Side-chain chemistry of a minibinder against RsfS

How can a small helical protein cover greasy side chains while also satisfying the charges and backbone groups that lie among them? That is the problem posed by this site on the ribosomal silencing factor RsfS from a Hydrogenedentes bacterium, where leucines and aromatic rings mingle with acidic and basic residues.

Target sequence: MNRRWKILRKKTSTVTSVKKTRRSPLTIARAIARIASEKKAKDIKAYNLEGLTLLADSFILCTVTSEPQQKAVFNAVYEGLKTKGIVPLSTEGTFQDNWMVMDYGSVVFHIFKQKARDYYDLDGMWGDAPKIELKLKEDKSKETGDKD

Starting binder, 88 residues: SLLEELEKRRARIIKDLRVLYPFILKLAKKAKKAKKAKKKKYSPYYRMNDGPPPIPESILPWFVRNYKRLQELLEEVTELLEEVKEEQ

All structures here are computed predictions, and every outcome is an assessment of the modelled interface, not a measurement. Each variant is made from, and compared with, the best design so far, called the parent sequence. Mutations always refer to the binder.

1. What does L27V/L80N do? Binder Leu27, in helix 1, rests against target Trp99 and Tyr120, while binder Leu80, in helix 3, meets target Arg4, Trp5 and Leu8. Result: The variant scores level with the parent sequence and is not kept. The valine retains target Tyr120, and the asparagine only grazes target Met1. The lost contacts do not explain why the pair is tolerated.

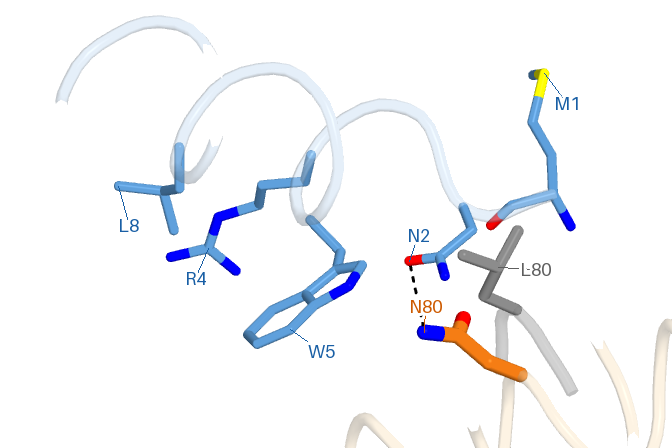
L80N beside target Met1, Asn2, Arg4, Trp5 and Leu8, with the old side chain gray, the new one orange and target residues blue. The close-ups each come from a single predicted structure, whose polar contacts are dashed; the text follows the consensus of the predictions, so the two can differ.

2. How does V19R/F23Y fare in helix 1? Binder Val19 hardly reaches target Trp126, and binder Phe23 sits against target Trp99, Leu122 and Met125. Result: It scores above the parent sequence, and both mutations carry forward. The arginine lies against target Trp126 and hydrogen-bonds to the backbone of target Leu52. The tyrosine contacts target Tyr120, Leu122 and Met125 and bonds to the backbone of target Asp121. Combining nonpolar contact with hydrogen bonding probably helps, although neither mutation can be credited alone.

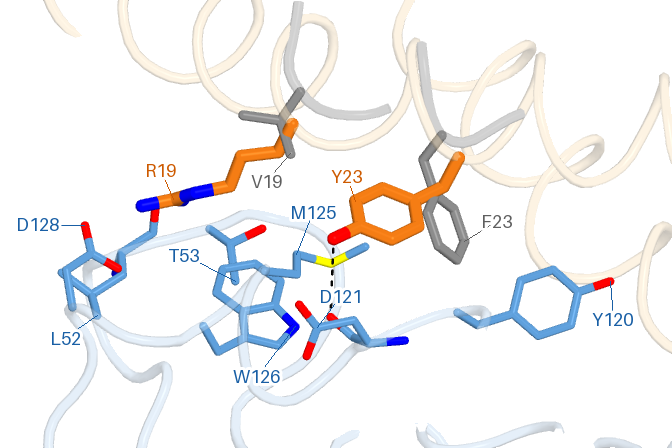
V19R/F23Y with target residues including Leu52, Tyr120, Asp121, Met125 and Trp126.

3. Does L2I matter, given that binder Leu2 touches target Trp5 from the start of helix 1? Result: The two designs score about the same, so leucine stays. Isoleucine reaches the same ring, which suggests that either branching pattern serves here.

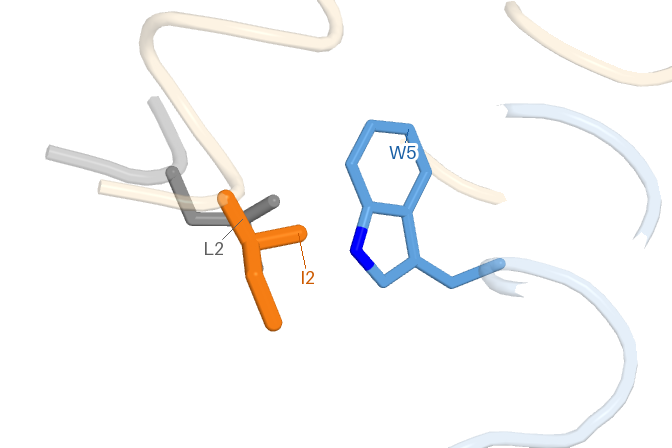
L2I next to target Trp5.

4. What about L80D, where the helix 3 leucine now contacts target Met1, Arg4, Trp5 and Leu8? Result: This variant scores below the parent sequence and is dropped. Aspartate finds no stable partner, and binder Arg9 loses its hold on target Trp5 and Arg9. Since the similarly sized asparagine is tolerated in variant 1, the likely difficulty is placing a negative charge beside a largely nonpolar patch.

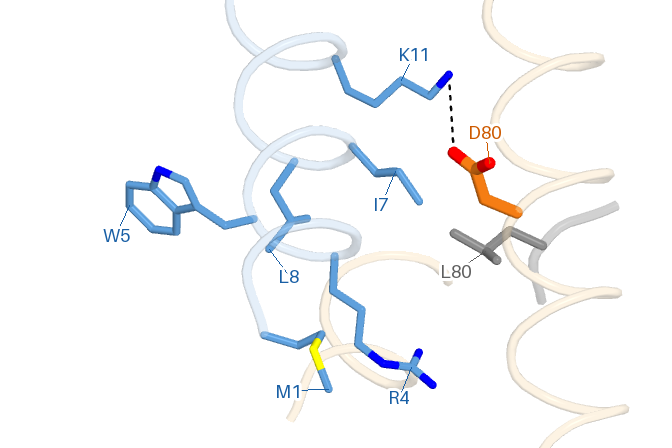
L80D with target Met1, Arg4, Trp5, Ile7, Leu8 and Lys11.

5. What follows from reversing a charge with E87K? Binder Glu87, at the end of helix 3, only brushes target Met1. Result: The score is essentially unchanged, and the parent sequence stands. Lysine makes no lasting contact, so this position is probably too peripheral for its charge to count.

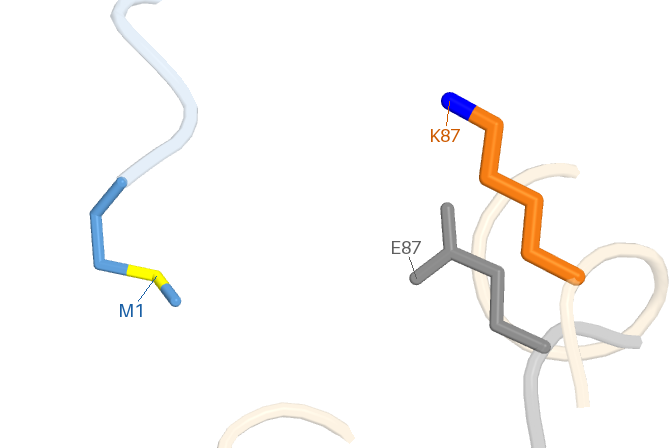
E87K and target Met1.

6. What happens when R19Y/R69L replaces two arginines? Binder Arg19 touches target Trp126 and bonds to the backbone of target Leu52, while binder Arg69, in helix 3, bonds to that of target Leu54. Result: The pair scores below the parent sequence, so both arginines remain. The tyrosine lies against target Met125 and Trp126, and the leucine skims target Val15. Both backbone hydrogen bonds disappear, a plausible cost that cannot be assigned to either mutation separately.

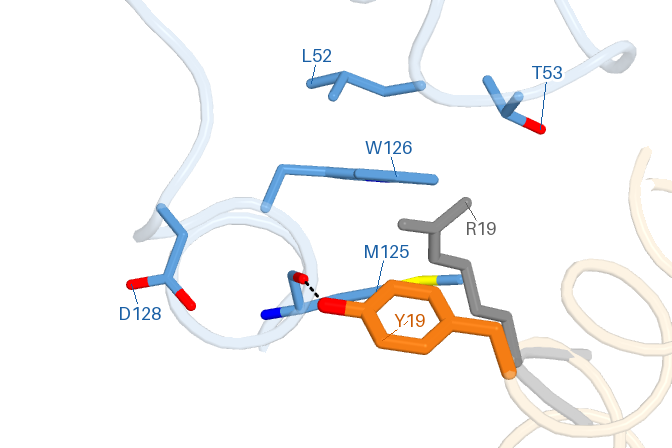
R19Y among target Leu52, Thr53, Met125, Trp126 and Asp128.

7. How does an aromatic ring behave in E5F, where the helix 1 glutamate leans on target Trp5? Result: It scores on a par with the parent sequence and is set aside. Phenylalanine forms no persistent contact with the target. Placing one ring near another does not ensure that they stack.

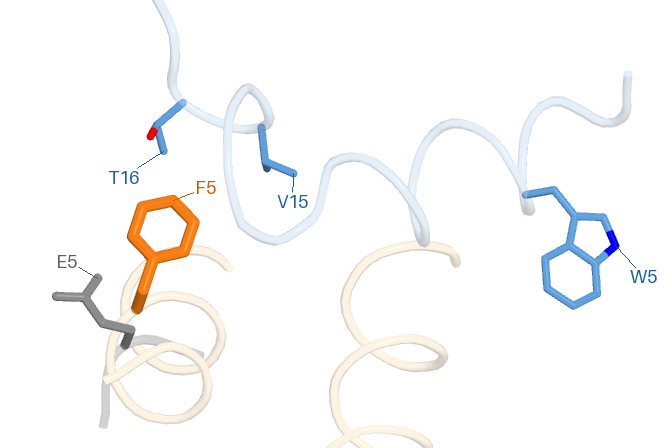
E5F with target Trp5, Val15 and Thr16.

8. What does the reversal K33E do to a helix 1 lysine that has no regular partner on the target? Result: The variant scores far above the parent sequence and takes its place. The glutamate hydrogen-bonds to target Tyr119, and binder Arg19 and Leu20 gain contact with target Met125, while binder Lys26 releases target Tyr119. A carboxylate is a good acceptor for a tyrosine hydroxyl, but the wider shift in contacts may matter as much as that bond.

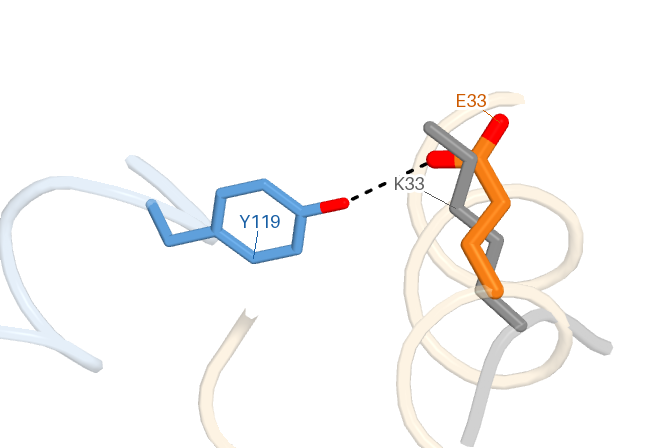
K33E near target Tyr119, with the old binder laid onto the new pose.

9. What is the effect of P54Q in the binder's loop, where the proline's backbone bonds to target Asn98? Result: Glutamine scores below proline and is not adopted. The backbone bond survives, and mixed gains and losses elsewhere give no clear explanation. Proline restricts backbone rotation, so it may help hold the loop in shape.

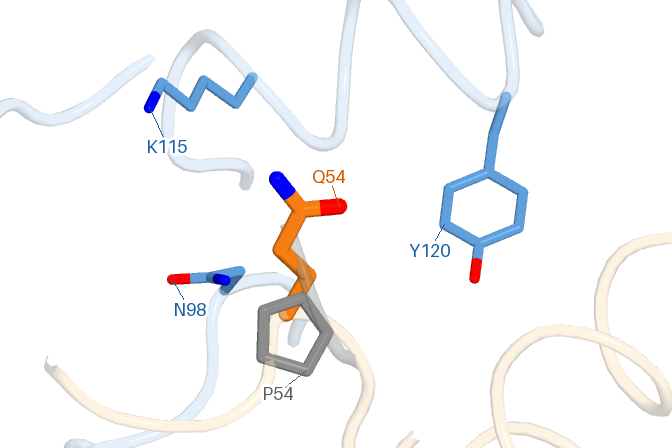
P54Q with target Asn98, Lys115 and Tyr120.

10. Where does R9Q/P52S land? Binder Arg9, in helix 1, touches target Trp5 and the like-charged target Arg9, while binder Pro52, in the loop, meets target Tyr119. Result: It scores even with the parent sequence, which is retained. The glutamine moves to target Thr12, and the serine still reaches target Tyr119. Relief of repulsion may offset lost packing. Binder Glu33 also loses its hydrogen bond, a further reason to doubt that this bond alone explains variant 8.

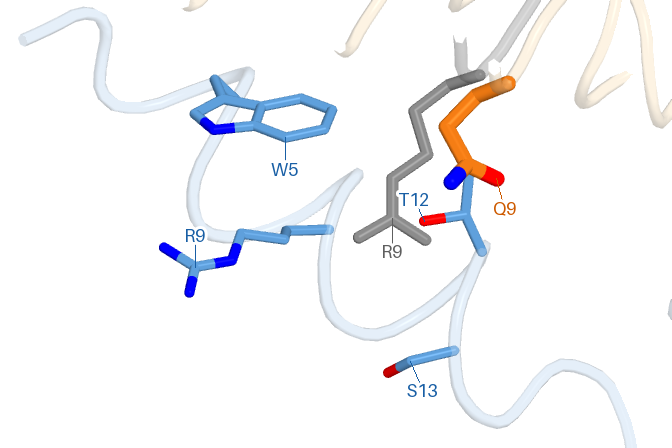
R9Q beside target Trp5, Arg9, Thr12 and Ser13.

11. How does helix 1 respond to Y23M/K30I? The tyrosine contacts target Leu122 and Met125 and bonds to the backbone of target Tyr120. The lysine lies along target Tyr119 and Tyr120, bonding to the former's backbone. Result: Scoring below the parent sequence, the variant is discarded. Methionine touches target Tyr120 and Met125, and isoleucine touches target Tyr120. Neither keeps the backbone bonds, which may explain the decline, though their separate shares are unknown.

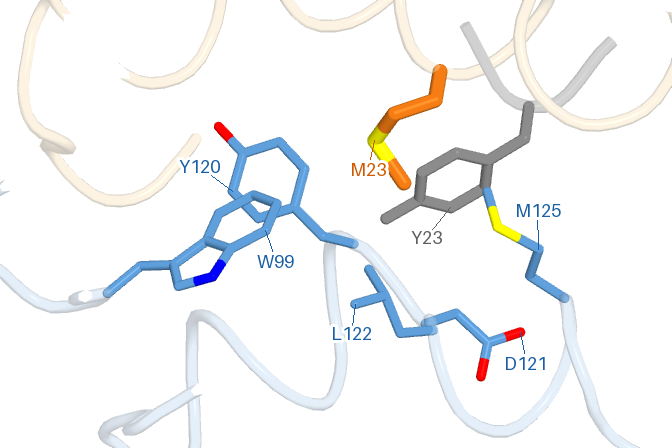
Y23M among target Trp99, Tyr120, Asp121, Leu122 and Met125.

12. What comes of E5R/E87A, which removes an acid near each end of the binder? The first glutamate contacts target Trp5, and the second just reaches target Met1. Result: There is no appreciable change in score, and neither mutation is kept. Neither new side chain settles on the target. Together with variants 5 and 7, this suggests that both glutamates contribute little.

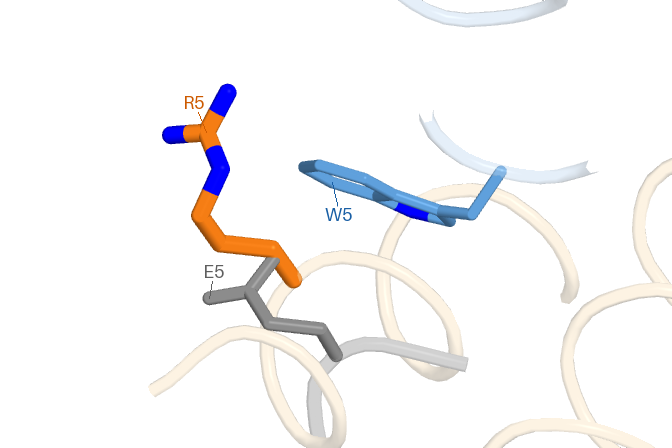
E5R and target Trp5.

13. Does exchanging isomers with I55L make a difference? This loop isoleucine nestles against target Trp99 and Tyr120. Result: The variant scores far below the parent sequence, so isoleucine stays. Leucine leaves both rings and makes only glancing contact with target Gln96 and Asp97, while binder Lys30 loses contacts with target Tyr119 and Tyr120. Isoleucine branches closer to the backbone, and that shape probably helps seat the loop.

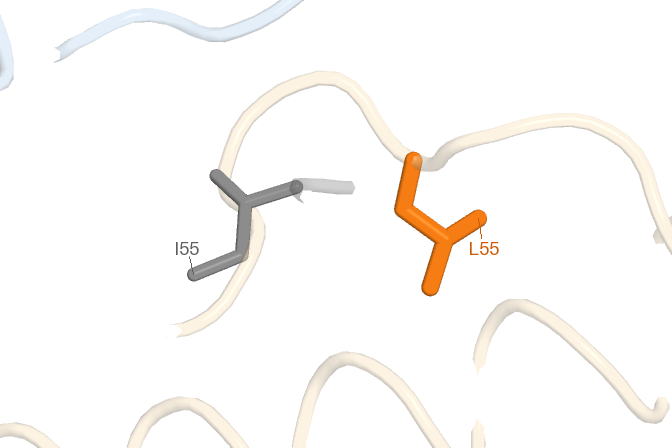
I55L with the old binder laid onto the new pose and no target residue close enough to draw.

14. What does trimming a carbon with I59V do, where the helix 3 isoleucine touches target Trp99 and Val101? Result: Valine scores above isoleucine and joins the parent sequence. It keeps both partners and adds target Glu92 and Met100. The smaller side chain may let the helix sit more snugly against the target's strands.

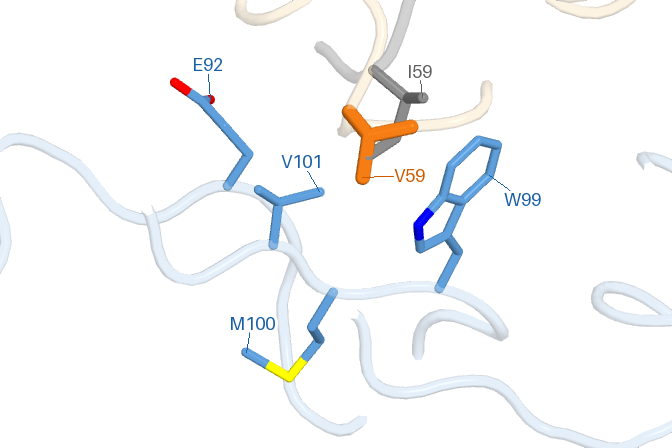
I59V with target Glu92, Trp99, Met100 and Val101.

15. What about A28K, at a helix 1 alanine with no sustained target contact? Result: This one scores below the parent sequence and is rejected. Lysine also finds no partner. Contacts shift elsewhere, with binder Arg19 trading the backbone of target Leu52 for that of target Met125 and a salt bridge to target Asp128. The effect appears indirect, and its cause is unclear.

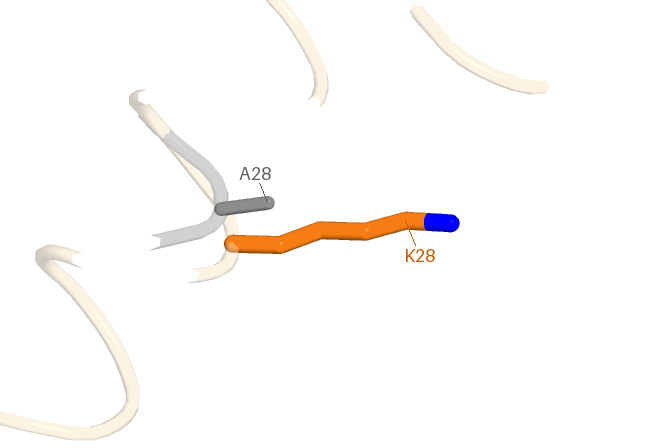
A28K with the old binder superimposed on the new pose and no target residue near enough to show.

16. How does G51P fare, putting a rigid residue in place of a loop glycine that does not engage the target? Result: The scores are much alike, and glycine is retained. Proline makes no consistent contact either, and the loop apparently accommodates both.

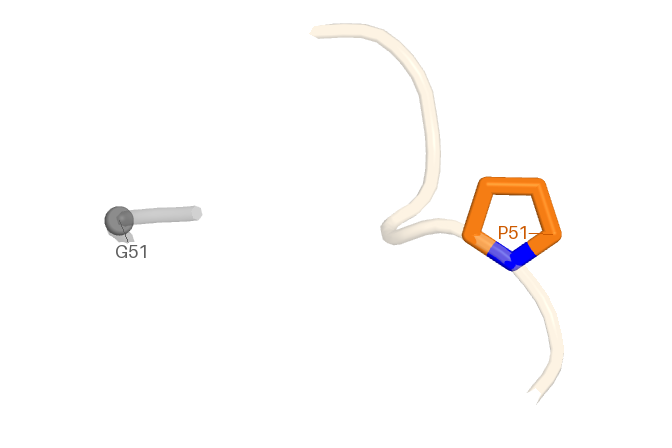
G51P with the old binder overlaid on the new pose and no target residue within drawing range.

The best design carries V19R/F23Y/K33E/I59V. It scores far above the starting binder, and its interface is predicted with confidence.

Final sequence: SLLEELEKRRARIIKDLRRLYPYILKLAKKAKEAKKAKKKKYSPYYRMNDGPPPIPESVLPWFVRNYKRLQELLEEVTELLEEVKEEQ

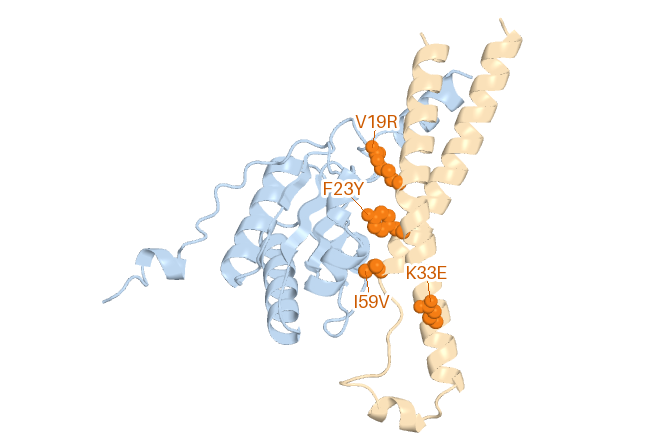
The whole final complex, with the target pale blue, the binder pale orange and side chains that differ from the start as orange spheres.

What, then, does this target want? The predictions favor a nonpolar core edged with hydrogen bonds. Binder Val59, Trp62 and Phe63 cover the target's strands around Trp99 and Val101, with compact valine preferred to isoleucine at 59. Binder Arg19 and Tyr23, favored as a pair, combine packing near target Met125 with bonds to the target backbone. Binder Asp16 and Arg69 supply polar partners for the target loop at Thr53 and Leu54, while binder Leu2, Leu6 and Leu80 cover target Trp5.

The predictions also favor glutamate at binder position 33, proline at 54 and isoleucine at 55, although none is a steady contact in the final model and their influence may be indirect. They disfavor aspartate at 80, lysine at 28, glutamine at 54 and especially leucine at 55, along with the paired mutations that remove backbone hydrogen bonds at 19 and 69 or at 23 and 30. Binder positions 2, 5, 51 and 87 tolerate the replacements tried, without predicted gain.